# A nanobody against Blastochloris tepida ferredoxin

A loop proline, flanked by a valine and a leucine and surrounded by charged side chains, marks the binding site on the target, ferredoxin from Blastochloris tepida. The binder is a 119-residue nanobody. All structures and binding effects described here are computed predictions, not experimental findings.

Target sequence: MPNVTFSSPRLHKDVTVYAVAGDRGTVLALAQKNSIPIPFDCQNGECASCLIEVVPLSDKTMGMDLTEKEKTVLKSLGKITPEEIARAENDDIPPRFRLACQMIVRDQDILVRFSGEPGGA

Starting nanobody: QVKLEESGGGLVQAGRSLRLSCAASEHISDNYLLGWFRQAPGKERESVAVIFVDDGFTSYADSVKGRFTISRDNAKKTLYLQMNSLKPEDTAVYYCAALNLNSIFKFSWGQGTQVTVSS

The two are predicted to dock like this:
Amino acid sequence: MPNVTFSSPRLHKDVTVYAVAGDRGTVLALAQKNSIPIPFDCQNGECASCLIEVVPLSDKTMGMDLTEKEKTVLKSLGKITPEEIARAENDDIPPRFRLACQMIVRDQDILVRFSGEPGGA
Amino acid sequence: QVKLEESGGGLVQAGRSLRLSCAASEHISDNYLLGWFRQAPGKERESVAVIFVDDGFTSYADSVKGRFTISRDNAKKTLYLQMNSLKPEDTAVYYCAALNLNSIFKFSWGQGTQVTVSS
């Protein structure tokens, strides 16, 4: 079972959630279920409100689910580089920043940081 | 590749303290996450404590919060784990780890140091 640890200035301390990989949905959905205040608006990958920083806490491979629309939003924020996109697509190396509404919870422990300001991971 | 070497492990009675050290072969830039991980027999390696080099933010596993403290000395290129109020369930091989946040999501691992906590 992956542990997802949330950290933010909006939280008094880190909150770790124990999740089941695969069919439990997005990081945003997990956060909402556990009262973690990740900002959101559109929830369909077309805005930047749910920007997060994601750090793996293991060497397990993440499946990549990075779409063209998410890449477009991340590029517009200056939060993803062509090198990161290439490594994600070619080597399954995830980028540092994601949209929580688009990121599926996988079987890998992760640390999620967010600022609490929309688009300000 | 950053080389990491742990020291400070050993056999210790429950309730006592140990301090682990991790020496890095080279200067660690702001783009790194540093951490301590542990692996008990028959279990997967788990995160114990991590520190972001750029802003000093730390995060701890629930099982060690309040008892363990991660810190670093940039001048000495050394990462520390202060382990207080040790319990038998803390028995594990402890690994120092470094992750470059800007390029590759593969940890560099030390060789590990055994910590054994007896009743």

Residues are numbered sequentially along each chain, without an antibody numbering scheme. In the starting model, the binder's CDR3 covers the target's Pro56 and reaches Ile93 and Arg96, while CDR2 lies against the strands carrying Ser7, Leu111 and Arg113. The framework also contributes: Phe37 and Ser47 rest on the target's Leu57, Glu44 pairs with its Lys60, and Trp109 hydrogen-bonds to its Asp59. Each design is built on the current lead, initially the starting nanobody, and compared with it.

## CDR3 and the proline loop

L99Y replaces a binder leucine that rests on the target's Pro56. The binder bearing it is predicted to engage the target less tightly than the current lead does. Tyr99 still meets Pro56, but the binder's Phe107 loses its contacts with target residues 57 to 59. The larger ring may crowd this part of the interface.

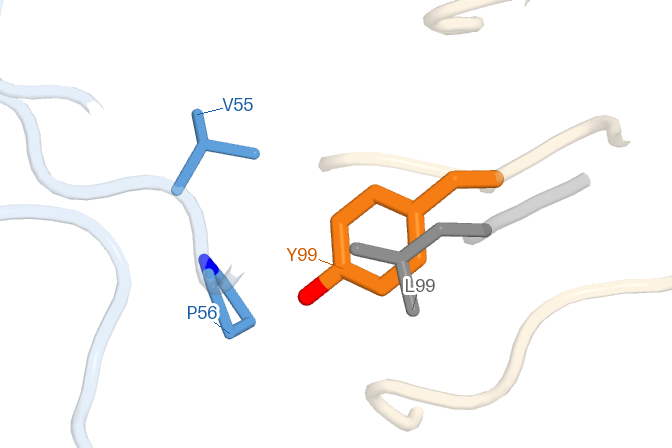
L99Y beside the target's Val55 and Pro56, with the old side chain in gray, the new one in orange and target residues in blue. Throughout, dashed lines are the polar contacts of just the one model drawn; the description keeps to bonds found in a majority of the models.

S103D changes a binder serine that only grazes the target's Arg87. It seems, in the model, to leave affinity about intact, and it is not kept. Asp103 forms a salt bridge with Arg87, while the binder's Phe107 again loses contact with target residues 57 to 59. The gain and the loss may cancel.

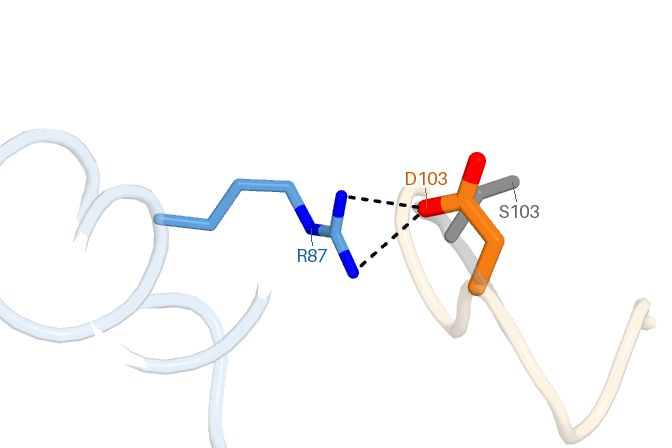
S103D beside the target's Arg87.

S103G+F107D alters the same serine along with the binder's Phe107, which lies along the target's Pro56, Leu57 and Ser58 and makes a backbone hydrogen bond to Asp59. After these mutations, predicted affinity is far lower, and the binder cannot be placed reliably. Trading an aromatic ring for a carboxylate near Asp59 is a plausible cause, though the glycine may also loosen CDR3.

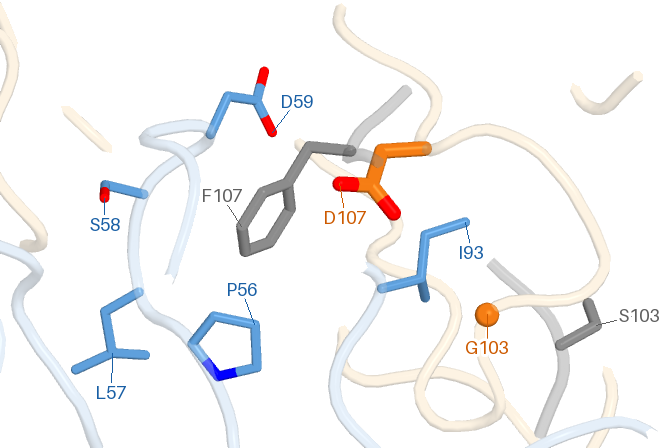
S103G+F107D laid onto the current lead's pose, with the target's Pro56, Leu57, Ser58, Asp59 and Ile93.

## The CDR loops around Val55 and the target's strands

D54F replaces a CDR2 aspartate in marginal contact with the target's Arg96. It yields a binder predicted to grip the target less firmly than the current lead. Phe54 finds no lasting partner, and the binder's Phe107 loses contact with the target's Ser58 and Asp59. The mutation probably exposes a hydrophobic ring with nothing gained in return.

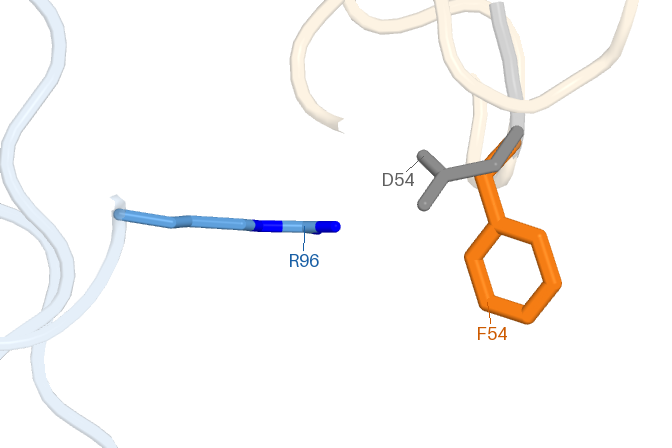
D54F beside the target's Arg96.

F57I+L101D changes the binder's Phe57, which rests on the target's Ser7 and Arg113, and its Leu101, which rests on Val55 and Arg96. Once the pair is introduced, the nanobody becomes a weaker binder in the model. Ile57 only skims Ser7, and Asp101 only skims Arg96. The binder's Tyr32 picks up the target's Glu53, Val55 and Arg96, but Leu99 and Phe107 both leave Pro56. Lost nonpolar packing may be responsible, although the two mutations cannot be separated.

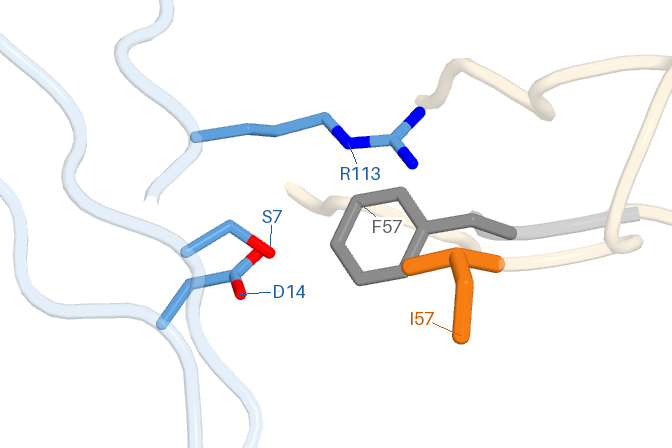
F57I with the target's Ser7, Asp14 and Arg113.

L33T+D54E changes the binder's Leu33, a CDR1 residue that brushes the target's Val55 and Leu57, and lengthens Asp54 near the target's Arg96. Checked in silico, the pair looks like a downgrade. Glu54 forms a salt bridge with Arg96, but Thr33 makes no stable contact, and the binder's Phe107 loses its hold on Pro56 and Asp59. The new charge pair apparently does not make up for these losses.

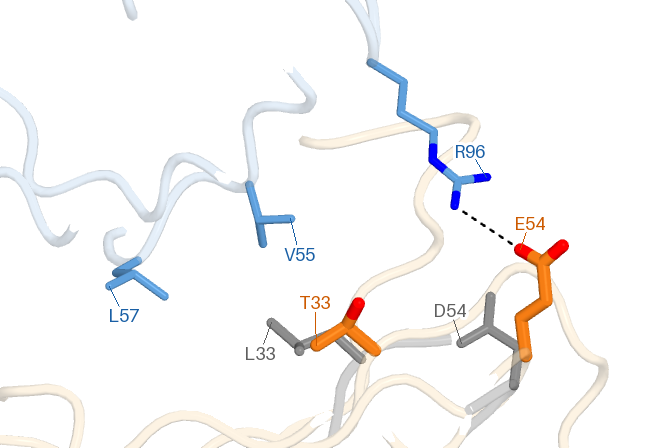
L33T+D54E with the target's Val55, Leu57 and Arg96.

L101K puts a positive charge in place of the binder leucine that contacts the target's Val55 and Arg96. The binder bearing it is predicted to engage the target far less tightly than the current lead does, and no dependable binding mode emerges. Lysine probably covers Val55 poorly and may be repelled by Arg96. With the earlier aspartate design, this suggests that the position suits an uncharged, hydrophobic side chain.

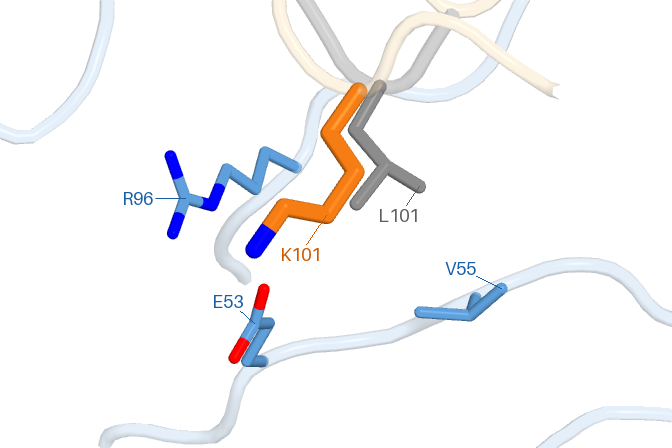
L101K with the target's Glu53, Val55 and Arg96.

S59R+F107L replaces the binder's Ser59, which hydrogen-bonds to the target's Asp14, and the Phe107 ring along the proline loop. The pair seems to diminish modelled affinity sharply, leaving the binder's position uncertain. Arginine may be too long for the serine's space despite the nearby negative charge, or leucine may cover the loop inadequately.

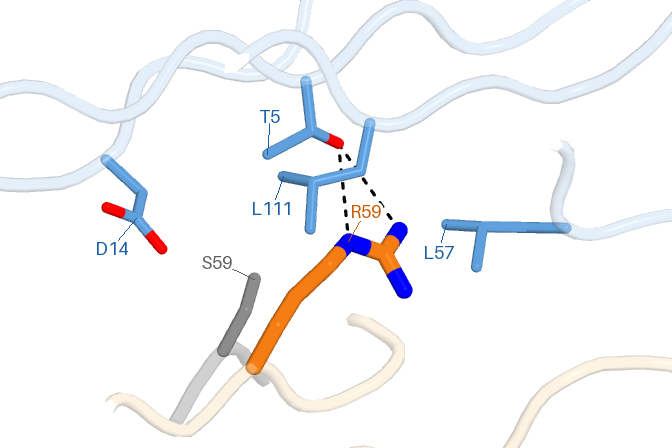
S59R with the target's Thr5, Asp14, Leu57 and Leu111.

L33N changes only the binder leucine that lightly touches the target's Val55 and Leu57. After this mutation, predicted affinity is much lower, with no reliable pose. Such light contacts do not explain so large an effect. Leu33 may support the neighboring binder loops in a way that a polar amide cannot.

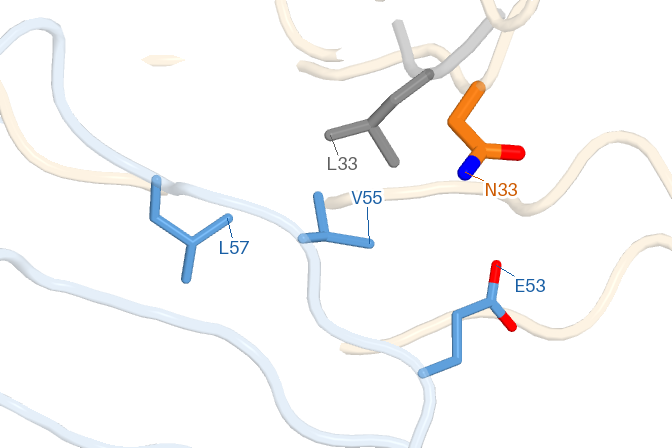
L33N with the target's Glu53, Val55 and Leu57.

## Between Pro56 and Arg96

F105R replaces a CDR3 phenylalanine that rests on the target's Ile93. It yields a binder predicted to grip the target more firmly, and this design becomes the current lead. Arg105 retains the Ile93 contact, adds packing on Pro56, and hydrogen-bonds to the backbone of the target's Val54 and Pro94. Arginine likely suits this spot because its aliphatic stem can pack while its tip donates hydrogen bonds to carbonyls.

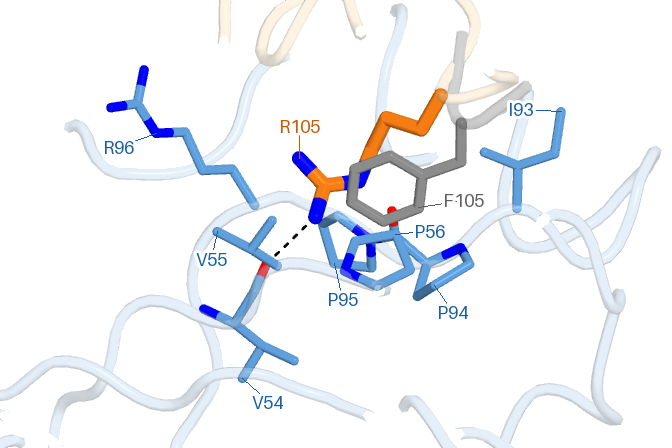
F105R with the target's Val54, Pro56, Ile93 and Pro94.

L99I substitutes an isomer for the binder leucine on the target's Pro56. Once it is introduced, the nanobody is expected to be a weaker binder. Ile99 hardly reaches the proline. The binder's Arg105 also loses its packing on Pro56 and Ile93, and Phe57 leaves the target's Arg113. Because the side chain's size is unchanged, shape seems to matter here.

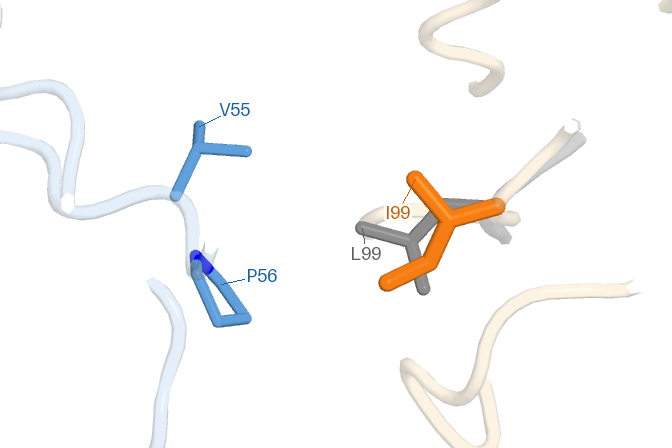
L99I beside the target's Val55 and Pro56.

D54S+F107Y removes the binder's Asp54, which forms a salt bridge with the target's Arg96 in the current lead, and adds a hydroxyl to Phe107, which lies along target residues 56 to 59. Checked in silico, the pair looks like an upgrade, and both mutations are carried forward. Tyr107 gains a hydrogen bond to the backbone of Pro56 and keeps the contacts with Ser58 and Asp59. Ser54 has no consistent partner, and the binder's Arg105 loses its bonds to the target backbone. The tyrosine's new bond is a plausible source of the gain, but neither mutation is tested alone.

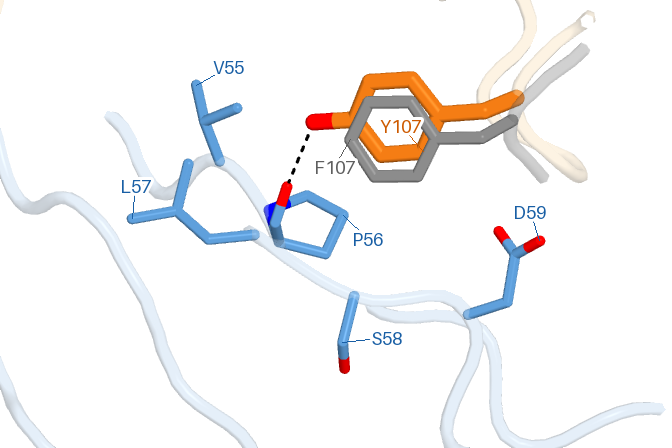
F107Y along the target's Pro56, Leu57, Ser58 and Asp59.

I104L changes a binder isoleucine that contacts the target's Ile93 and Arg96. The binder bearing it is predicted to engage the target about as tightly as the current lead does, so Ile104 stays. Leu104 keeps only the Arg96 contact, while the binder's Asn102 gains a backbone hydrogen bond to the target's Arg87, which may compensate.

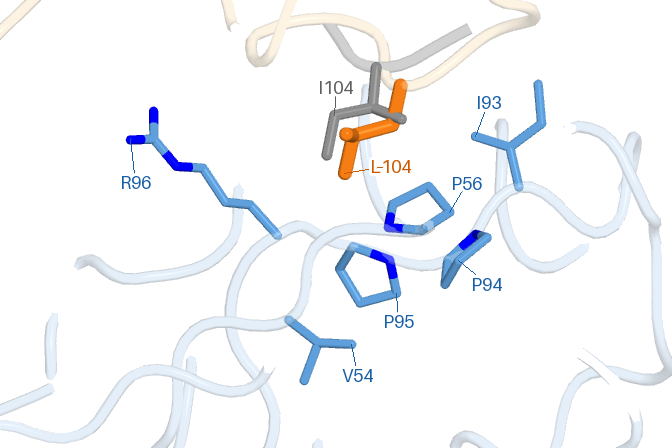
I104L with the target's Pro56, Ile93 and Arg96.

## Contacts at Arg113 and Asp59

D55W+R105I replaces the binder's Asp55, which forms a salt bridge with the target's Arg113, and its Arg105, which now sits near the like-charged Arg87 of the target. The pair seems to diminish predicted affinity greatly, and the model gives no trustworthy placement. Any relief from charge repulsion is probably outweighed by the lost salt bridge, the bulk of tryptophan or the loss of arginine's reach.

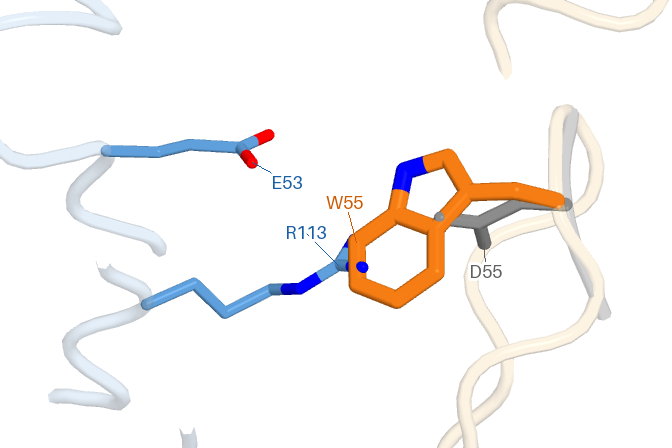
D55W laid onto the current lead's pose, with the target's Glu53 and Arg113.

D55G removes the same binder aspartate, the partner of the target's Arg113, with no other change. After it, computed affinity is far lower. Gly55 makes no lasting contact, the binder's Leu101 leaves the target's Val55, and Tyr107 loses its backbone bond to Asp59. New contacts from the binder's Leu33 to Val55, and from Arg105 to the target backbone, do not compensate. The salt bridge therefore appears to anchor CDR2.

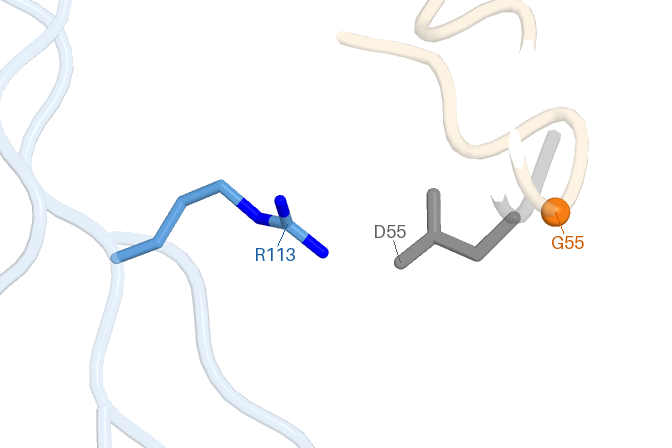
D55G beside the target's Arg113.

K106N shortens a binder lysine that lies against the target's Asp59. It yields a binder expected to grip the target less firmly than the current lead. Asn106 makes no stable contact, and the binder's Tyr107 and Trp109 lose their hydrogen bonds to Asp59, although framework Arg45 forms a salt bridge with it. The long, positive lysine may help hold Asp59 in position for those bonds.

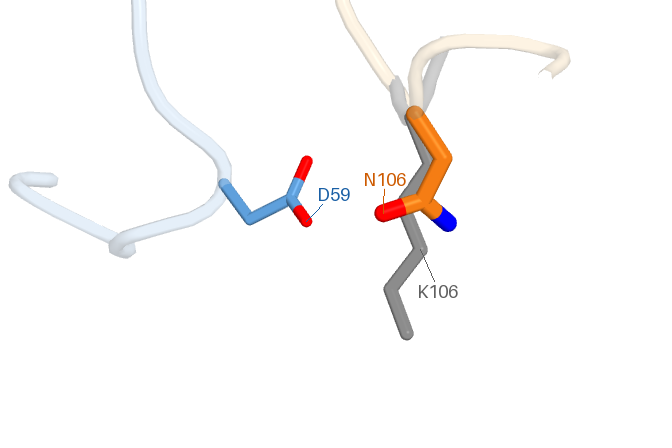
K106N beside the target's Asp59.

## Nonpolar side chains across the three CDRs

L99G deletes the binder side chain that rests on the target's Pro56. Once it is introduced, the nanobody becomes a much weaker binder in the model. Gly99 has no steady contact, and the binder's Tyr107 loses its backbone bond to the target's Asp59. Glycine likely leaves a cavity. Since tyrosine and isoleucine also fall short, leucine appears to fit this space closely.

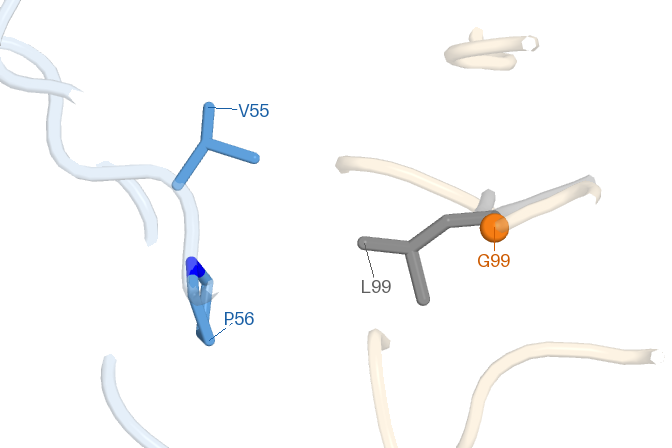
L99G beside the target's Val55 and Pro56.

L33D places a carboxylate where the binder's Leu33 just reaches the target's Val55. Checked in silico, it looks like a major downgrade, with no reliable pose. This echoes the asparagine result and suggests that the position is sheltered and tolerates polar groups poorly.

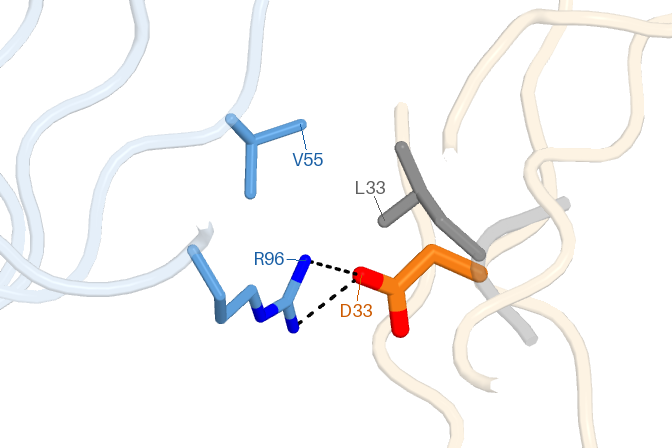
L33D with the target's Val55 and Arg96.

F57G removes the binder ring that rests on the target's Ser7 and Arg113. The binder bearing it is predicted to engage the target more tightly than the current lead does, and the mutation is kept. Gly57 only grazes Arg113, so its contacts do not explain the gain. Glycine may let CDR2 settle more comfortably against the target's strands. The result also suggests that losing the ring is not, by itself, what weakens F57I+L101D in the model.

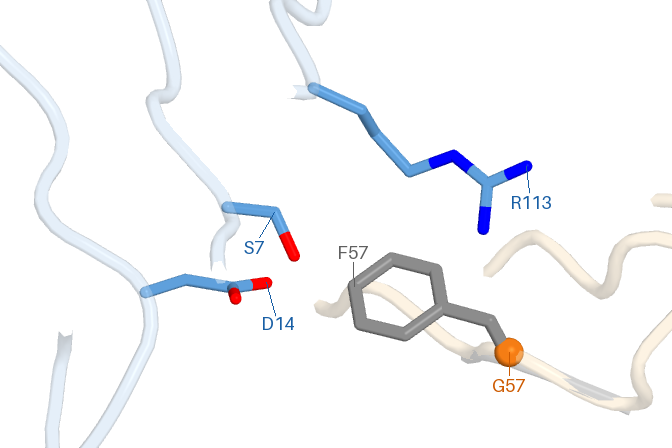
F57G with the target's Ser7, Asp14 and Arg113.

## The assembled interface

The best design overall carries D54S+F57G+F105R+F107Y. It is predicted to bind far better than the starting nanobody, and its interface is modelled with confidence.

Final nanobody: QVKLEESGGGLVQAGRSLRLSCAASEHISDNYLLGWFRQAPGKERESVAVIFVSDGGTSYADSVKGRFTISRDNAKKTLYLQMNSLKPEDTAVYYCAALNLNSIRKYSWGQGTQVTVSS

In this model, the binder's Arg105 forms a salt bridge with the target's Asp91 and lies against Arg87 despite their like charges. The binder's Ser103 and Ile104 hydrogen-bond to Arg87, and framework Asp62 and Lys65 bond to the target's Tyr18 and the backbone of its Asp14, respectively.

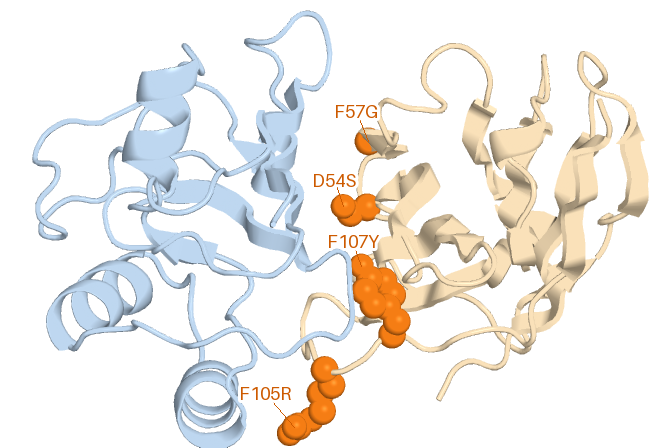
The final complex, with the target in pale blue, the binder in pale orange and side chains that differ from the start as orange spheres.

## What the predictions favor at this site

The predictions favor a closely fitted hydrophobic center on the target's Val55 and Pro56, provided by the binder's Leu99 and Leu101 and probably supported by Leu33. Binder position 104 accepts isoleucine or leucine. Phe52 and the framework contacts with the target's Leu57 and Lys60 persist, but no design tests them.

Around this center, the models favor aspartate at binder position 55 for the target's Arg113, lysine at 106 beside the target's Asp59, and an aromatic ring at 107 along the proline loop. The best design has tyrosine there, introduced together with serine at 54. Arginine is preferred to phenylalanine at binder position 105, although its partners shift between models, and glycine is preferred to phenylalanine at 57.

The predictions argue against polar residues at binder position 33, charges at 101, a change of size or branching at 99, a bulky ring at 54 and removal of the carboxylate at 55. An added salt bridge is not enough on its own: the designs that form one through Asp103 or Glu54 also lose contacts with the proline loop, and neither improves predicted binding.